A phenylalanine on a loop of TniQ, a protein from the Pseudomonas syringae group, lay among the hydrophobic helix faces that formed the site for an 89-residue minibinder. Plausible as they may look, all structures and binding effects here were computed rather than measured.

Target: MILAIQPVETVRSFVARTLFVKGKHSSEEVFRKFPKNYALHADILLIAEMQGWIGCYGFNKILHKHTNYPLKEVFKNIQDISYSRGEYIGHSRWCDSNRTPAGFCPICVTEDTKRLGFSFWRRAHCCELKVCAEHNVELVKRCLSCDKPFCHGGHDLDVMWTTCEGRHLKDSPVTLNTDPFELKKARIFAEILSATHHLSEEAVLAVLDERVDKNVNLKLKA

Starting binder: MSDFEKIVRKYLSGGFSSVQLVLLLIAVQDRAKSPDDFDEVARRIVDFVRKNYGGNPRQLRRLKKLFKVMRAARESNIDVLDVILEKLR

A model of the two together, with the target as the first chain:
């Protein structure tokens, strides 16, 4: 039985969901190294292969679409198109950690459940954001029932597909966000997370210099 | 103001290449409504770094260069964040 990783689903959510569906206790029974705090190179390749995504393409697709790596490497002079020459990211601490608290938006969970029959942990909700960019509501970072954070040593992520003290996560209170800075932050993170490439600092500065030169000429005419 | 201090600390620890640079840009733009506000915000951040990080000359030069670019962009009505997001697409 092969599960499909969902758009915007973080790797640790997919791992937890796969273990839950298969009734397994250890990621090592399914994934080589994922009992630790982070996904390793071999686990990323395995997940990509399970999805039918081959080689460097598959690895880069998981990395850029299902982890927080794009938040760590917004600017880089070379693209991650190969792992053969040291362009591979050896930074295991960039991945979603089972020790770092996850979060969710109750509206997203409800919508997912209506559409798919289940929900999952989104990578944009498992970083330092306080709000859901799509719904402008506060992210829930602690279980309503037991008040534990969603992480290793706290509440397991399988609570997305079961209950805690008889309560489903989708039934969590919805709190509207009123902080425009947090919403702007969340929307910009969403843009960065959707990117499939890195920016060249030099290219961005060159564009800025060109546009500034045009407007300086306009100011001089005024 | 403690929010600025937190953002600056994360930028210094996360480095130039990370989203923490983008967060610094957002925070400065949100607080600097006029050219005089921008100069004051930039001065306060530079002073904070000098006081708390021993005046590391490399970090200070990088910050001053960043603010010089941002100031020029503001004077030309260019949103640096829009350029960054445009190039990500």
């Amino acid at each position: 039985m092969i599960l499909a990783i969902q758009p915007v689903e973080t790797v640790r959510s997919f791992v937890a969901r796969t273990l839950f569906v298969k009734g397994k206790h250890s990621s090592e029974e399914v994934f080589r190294k994922f009992p630790k705090n982070y996904a390793l190179h071999a686990d990323i390749l395995l997940i990509a292969e399970m999805q039918g995504w081959i080689g460097c393409y598959g690895f880069n697709k998981i990395l850029h679409k299902h982890t927080n790596y794009p938040l760590k490497e917004v600017f880089k002079n070379i693209q991650d198109i190969s792992y053969s020459r040291g362009e591979y990211i050896g930074h295991s601490r960039w991945c979603d950690s089972n020790r770092t608290p996850a979060g969710f938006c109750p509206i997203c969970v409800t919508e997912d459940t209506k559409r798919l029959g289940f929900s999952f942990w989104r990578r944009a909700h498992c970083c330092e954001l306080k709000v859901c960019a799509e719904h402008n509501v506060e992210l829930v970072k602690r279980c309503l029932s037991c008040d534990k954070p969603f992480c290793h040593g706290g509440h397991d992520l399988d609570v997305m597909w079961t209950t805690c003290e008889g309560r489903h996560l989708k039934d969590s209170p919805v709190t509207l966000n009123t902080d425009p800075f947090e919403l702007k932050k969340a929307r910009i993170f969403a843009e960065i997370l959707s990117a499939t490439h890195h920016l060249s600092e030099e290219a961005v500065l060159a564009v800025l210099d060109e546009r500034v030169d045009k407007n300086v000429n306009l100011k001089l005419k005024a | 103001m403690s929010d600025f201090e937190k953002i600056v600390r994360k930028y210094l620890s996360g480095g130039f290449s990370s989203v923490q640079l983008v967060l610094l840009l957002i925070a400065v733009q949100d607080r600097a409504k006029s050219p005089d506000d921008f100069d004051e915000v930039a001065r306060r951040i530079v002073d904070f770094v000098r006081k708390n990080y021993g005046g590391n000359p490399r970090q200070l030069r990088r910050l001053k260069k960043l603010f010089k670019v941002m100031r020029a962009a503001r004077e030309s009505n260019i949103d640096v964040l829009d350029v960054i997001l445009e190039k990500l697409r």

That phenylalanine was target F75. Binder helix 2 lay against it and the target helix bearing F181, K185 and I192, while binder helices 4 and 5 reached the target stretch from L199 to K219. A script chose the binder mutations, and each step was built on the running best, initially the starting design.

I7K+V19E, compared with the running best, was predicted to reduce affinity greatly. Binder V19 had rested against target L71 and F189 and made a backbone hydrogen bond with L71. Glutamate formed a salt bridge with target K72 but lost F189 and that bond, suggesting that a charge suited this hydrophobic spot poorly. Position 7 lost only a faint contact with target F181.

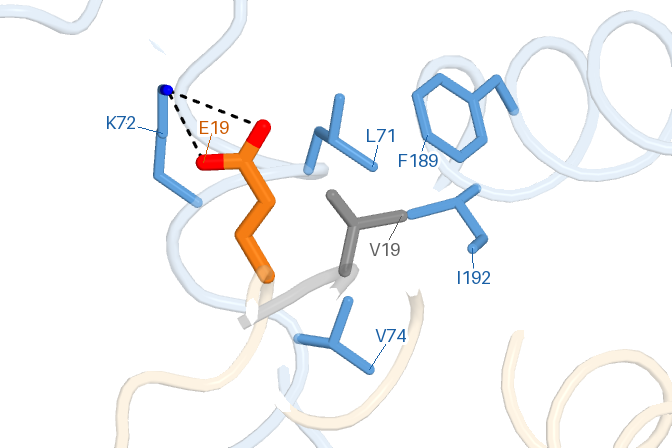
V19E near target L71, K72 and F189, with the old side chain gray, the new one orange and target residues blue. Each close-up shows one of several predicted models, with close polar atoms joined by dashes; a bond that most other predictions lack is treated as absent in the text.

For S18K+L21I, the computed outcome was strongly negative for binding. Binder S18 had lain against target K72, and binder L21 against F75. The variant could not be placed reliably, so any explanation was tentative, though a lysine beside K72 might have been repelled.

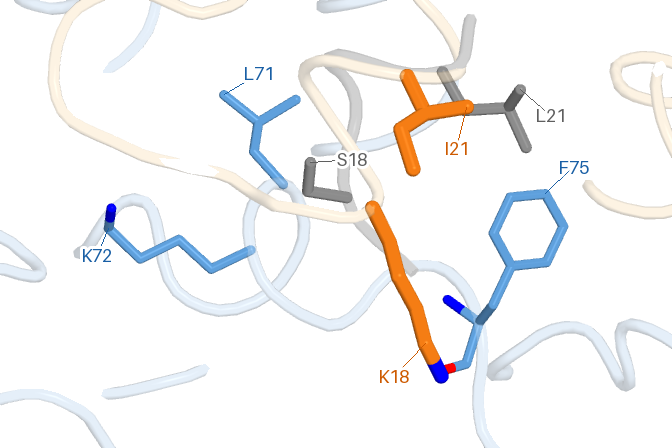
S18K+L21I with target L71, K72 and F75.

Per the model, A27L+I84S probably impaired recognition severely. Binder A27 had only grazed target F181, whereas binder I84 had sat against target F75 and L199. No dependable complex emerged, but a small, polar serine would plausibly have left those hydrophobic side chains uncovered.

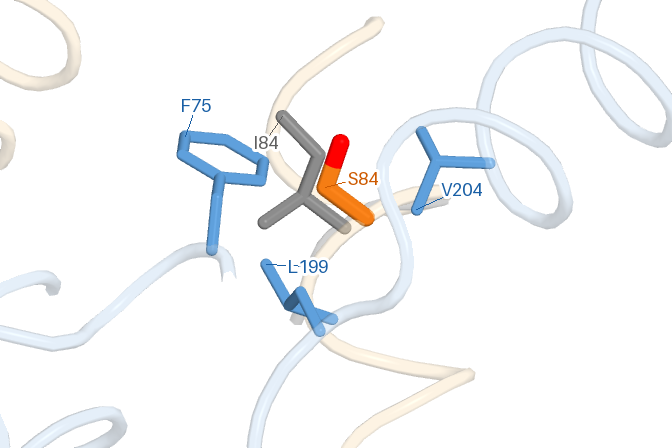
I84S with target F75, L199 and V204.

The likely effect of E75L+K87S was much weaker predicted binding. Binder position 75 lost its backbone hydrogen bond to target K219. Serine at 87 kept the backbone bond to target H197 but touched L199 instead of V207, perhaps being too short to reach the latter.

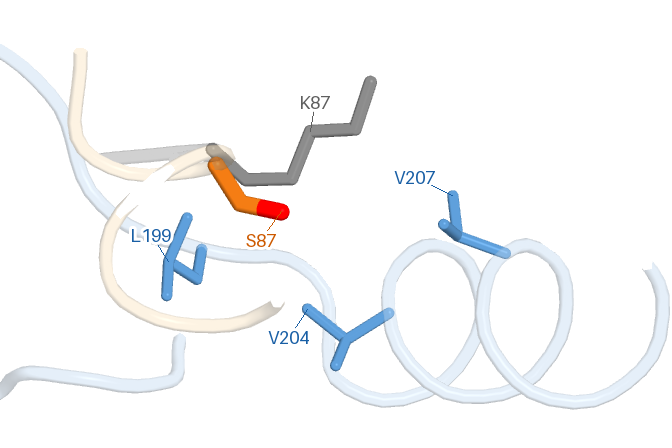
K87S with target L199, V204 and V207.

The F16L+S76N variant probably bound less strongly in the model. Binder F16 had leaned on target E201, while leucine found no lasting partner. Asparagine at 76 hydrogen-bonded to target N215 but gave up serine's contact with V212, so both positions seemed to cover less of the target.

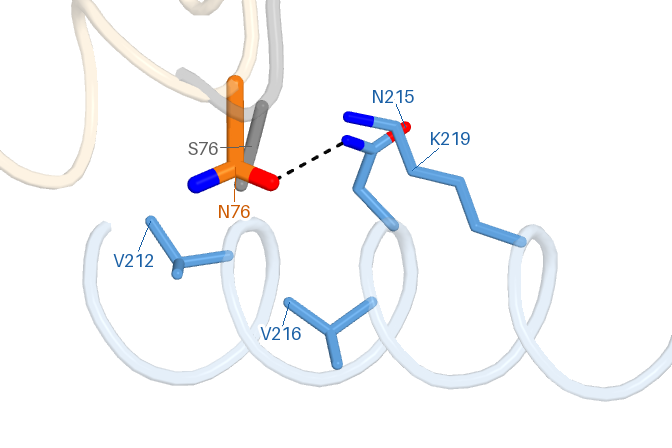
S76N with target V212, N215 and V216.

The K87R+R89E variant's affinity was estimated to be lower than that of the running best. Binder R89 had formed a salt bridge with target E191, which glutamate could not replace and might have repelled. Arginine at 87 shifted from target V207 to V204, and binder I84 came away from target F75 and L199.

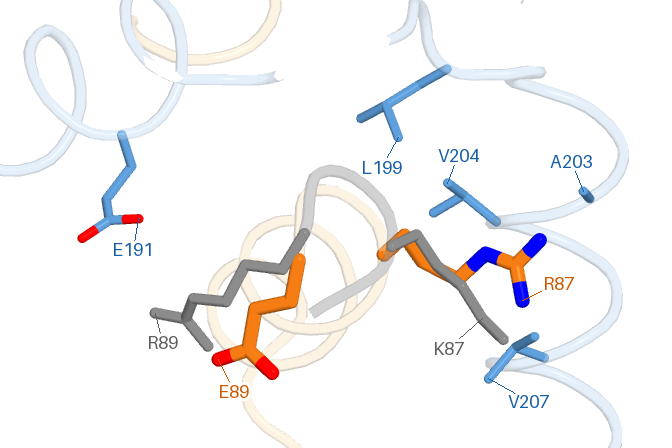
K87R+R89E with target E191, V204 and V207.

S76F+V80A was predicted to reduce affinity relative to the running best. Phenylalanine at 76 added contact with target V216, but the backbone hydrogen bond to N215 disappeared. Alanine at 80 still met target L208, presumably with less surface than valine.

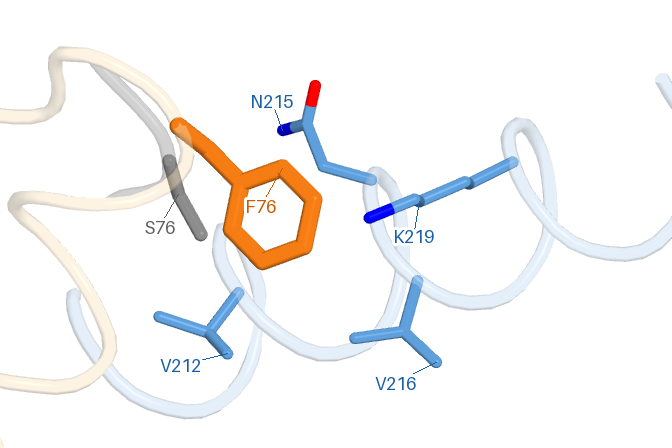
S76F with target V212, N215 and V216.

Computed against the running best, L21I+I84M came out strongly negative for binding. Methionine at 84 retained target F75 and L199, but isoleucine at 21 lost F75, possibly because branching near the backbone shortened its reach. Binder S17 also lost its backbone hydrogen bonds with target V74 and F75.

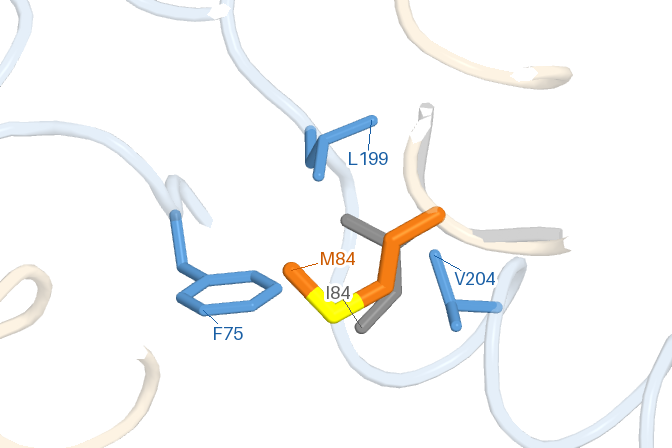
I84M with target F75, L199 and V204.

Per the model, I7Q+R62F probably enhanced recognition greatly, and it became the running best. Binder R62 had made no lasting contact, whereas phenylalanine settled against target F75, E201 and L205, plausibly burying hydrophobic surface. Q7 stayed off the target, but nearby binder K10 and Y11 now met target F181, and K10 paired with target D179, so neither mutation could take sole credit. The backbone bonds of binder S17 vanished here too, suggesting they were dispensable.

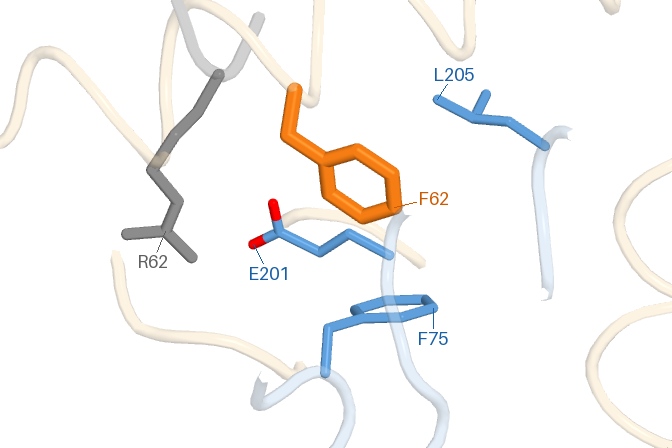
R62F with target F75, E201 and L205, the old binder laid onto the new pose.

The likely effect of R58K+E86D was that modelled binding got weaker. In the running best, binder R58 formed a salt bridge with target E201, and binder E86 with target R211. Both mutations preserved charge yet lost the bridge, probably because the shorter side chains fell short of their partners.

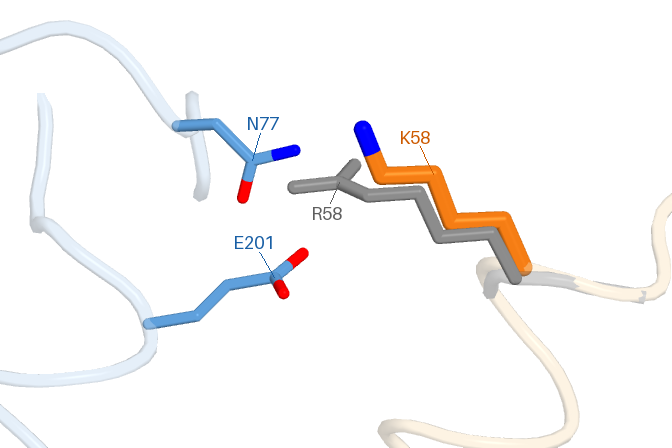
R58K with target N77 and E201.

The V22L+K87Q variant probably bound more strongly, by prediction, and became the running best. Leucine at 22 reached target I192 as well as F75, which valine had touched in the preceding design. Glutamine at 87 kept lysine's contacts with target H197, L199 and V207 while removing a positive charge close to target R211. Fuller packing, less repulsion or both could have accounted for the gain.

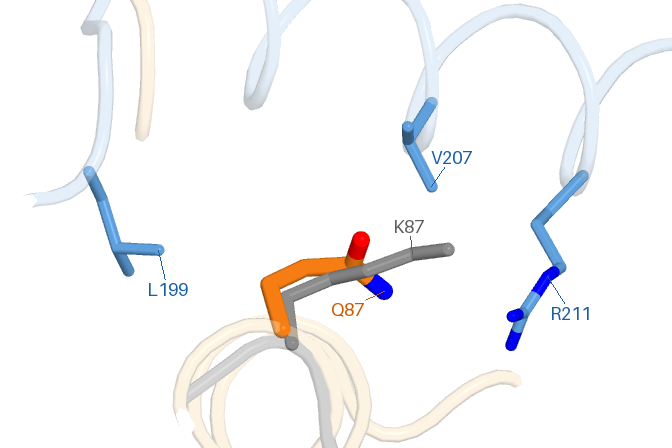
K87Q with target L199, V207 and R211.

The A72R+L81A variant's affinity was estimated to be below that of the running best. Binder A72 had only brushed target V212, and arginine gained salt bridges with target D209 and D213. Alanine at 81 dropped faint contacts with target K184 and I188. These local changes did not readily explain the decline, although binder K10, S13 and S18 each lost an interaction elsewhere.

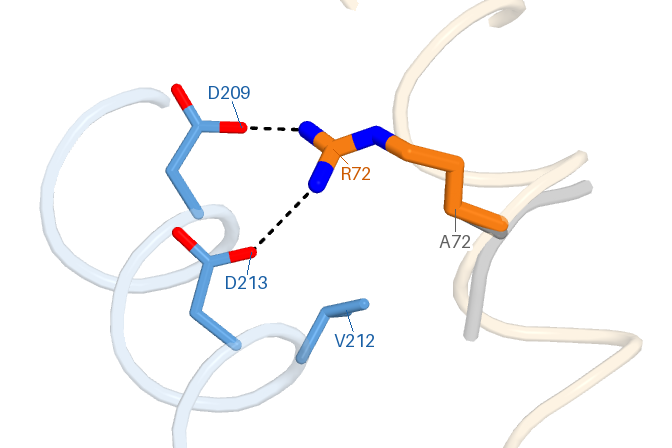
A72R with target D209, V212 and D213.

Q20I+L85K, set against the running best, was predicted to reduce affinity sharply. Isoleucine could not make the hydrogen bond that binder Q20 had given target E128. Lysine at 85 still lay along target I188 and also touched E191, but without a salt bridge, so its charge may have gone uncompensated.

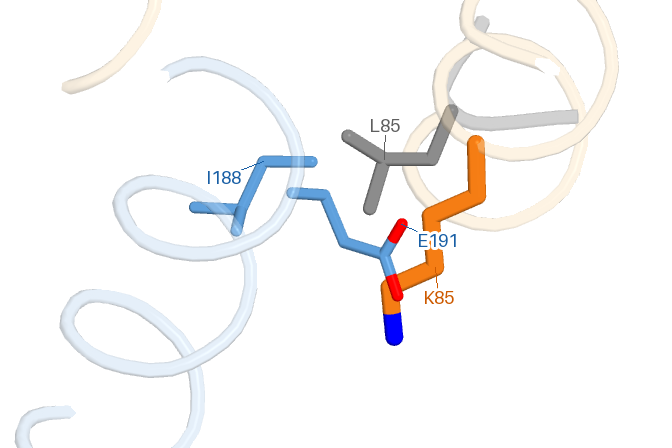
L85K with target I188 and E191.

The computed outcome of V80Y+R89H was strongly negative for binding. Binder V80 had fitted against target L208, which tyrosine hardly reached, perhaps because the ring was too bulky to sit there. Histidine at 89, shorter than arginine and mostly neutral, lost the salt bridge with target E191.

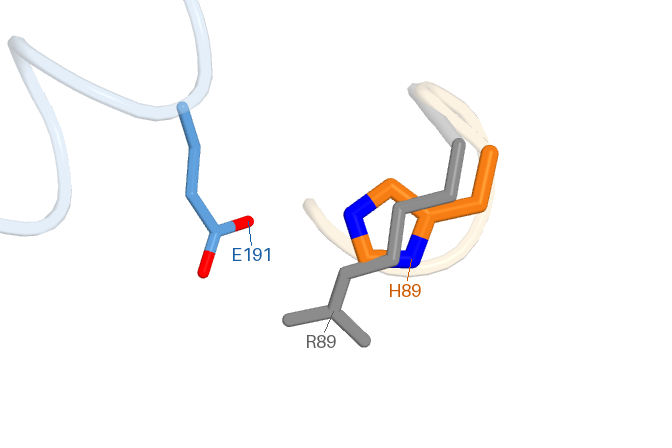
R89H with target E191.

Per the model, I26K+R89V probably impaired recognition heavily. Binder I26 had contacted target F181 and K184. Lysine lost the aromatic partner and brought a positive charge close to K184, a likely source of repulsion. Valine at 89 could not pair with target E191.

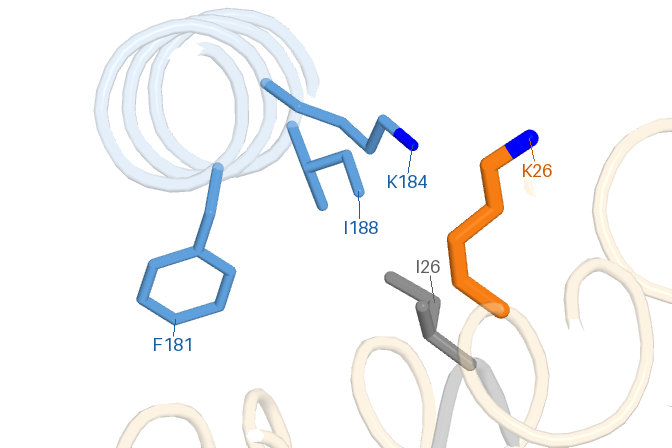
I26K with target F181, K184 and I188.

The likely effect of V19Q+R58S was weaker computed binding. Glutamine at 19 kept target L71, including the backbone bond, and F189, but lost I192. Binder R58 only skimmed target N77 in this running best, so serine gave up little directly. Binder Q20 also lost its bond to target E128, hinting that the polar neighbour disturbed the start of helix 2.

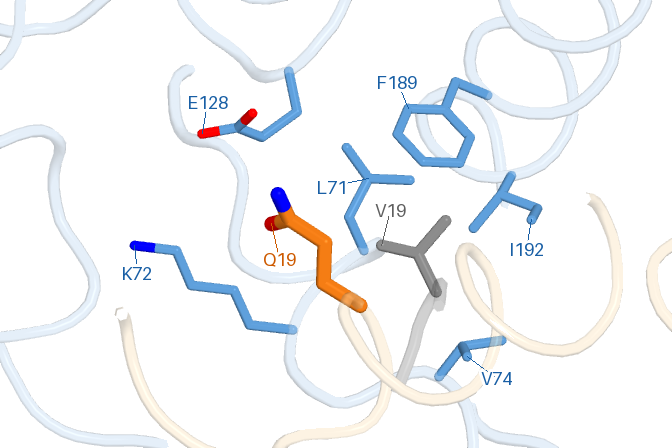
V19Q with target L71, F189 and I192.

The S18K+V19Q variant probably bound far less strongly, according to the prediction. Binder S18 had nestled against target K72, E73 and V74 and hydrogen-bonded to the backbone of V74 and F75, whereas lysine only touched F75. Glutamine at 19 hydrogen-bonded to target K72, abandoning F189, I192 and the backbone bond with L71. The larger decline than in the previous step suggested that this loop needed a small residue at 18.

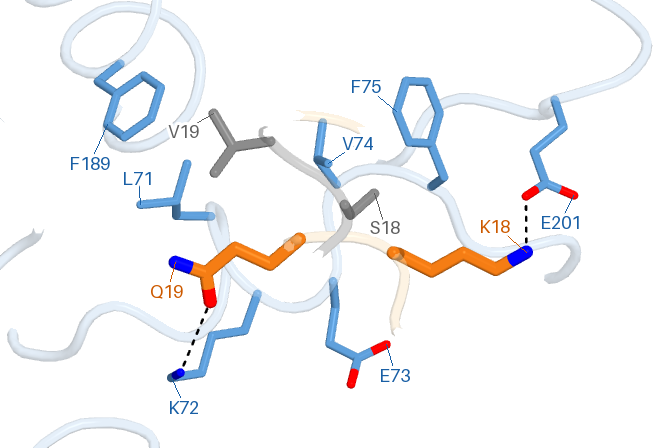
S18K+V19Q with target L71, K72, V74, F75 and F189.

The best design overall carried I7Q+V22L+R62F+K87Q. It was predicted to bind far better than the start, with a confidently modelled interface.

Final binder: MSDFEKQVRKYLSGGFSSVQLLLLLIAVQDRAKSPDDFDEVARRIVDFVRKNYGGNPRQLRFLKKLFKVMRAARESNIDVLDVILEQLR

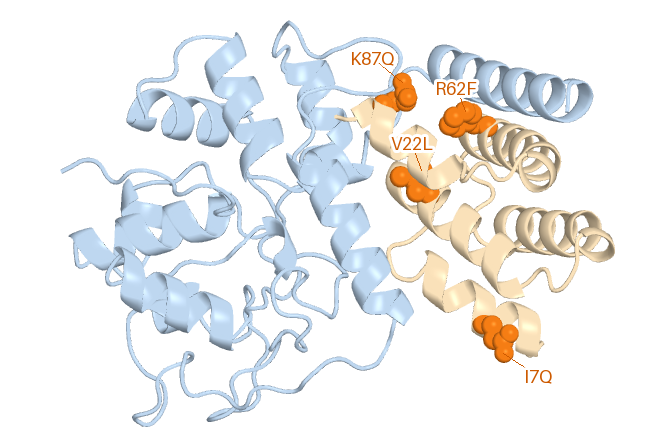
The final complex, with the target pale blue, the binder pale orange and side chains that differ from the start as orange spheres.

Since mutations always came in pairs, the preferences at single positions remained inferences. The predictions favored a hydrophobic enclosure of target F75, made by binder L21, L22, F62 and I84. Beside it they favored a small hydrogen-bonding serine at binder 18 and valine at 19, facing target L71, F189 and I192. Aliphatic side chains suited binder 26, 80 and 85, against target F181, L208 and I188 respectively, and binder L23 and L88, never varied, extended that surface.

Around this core, the predictions favored binder Q20 for target E128, neutral Q87 near target R211, and side chains long enough for salt bridges, binder E86 to target R211 and binder R89 to target E191. They argued against polar or charged replacements at hydrophobic positions, lysine beside the target's lysines, a bulky ring at binder 80, and shortening or reversing the charged side chains at the rim.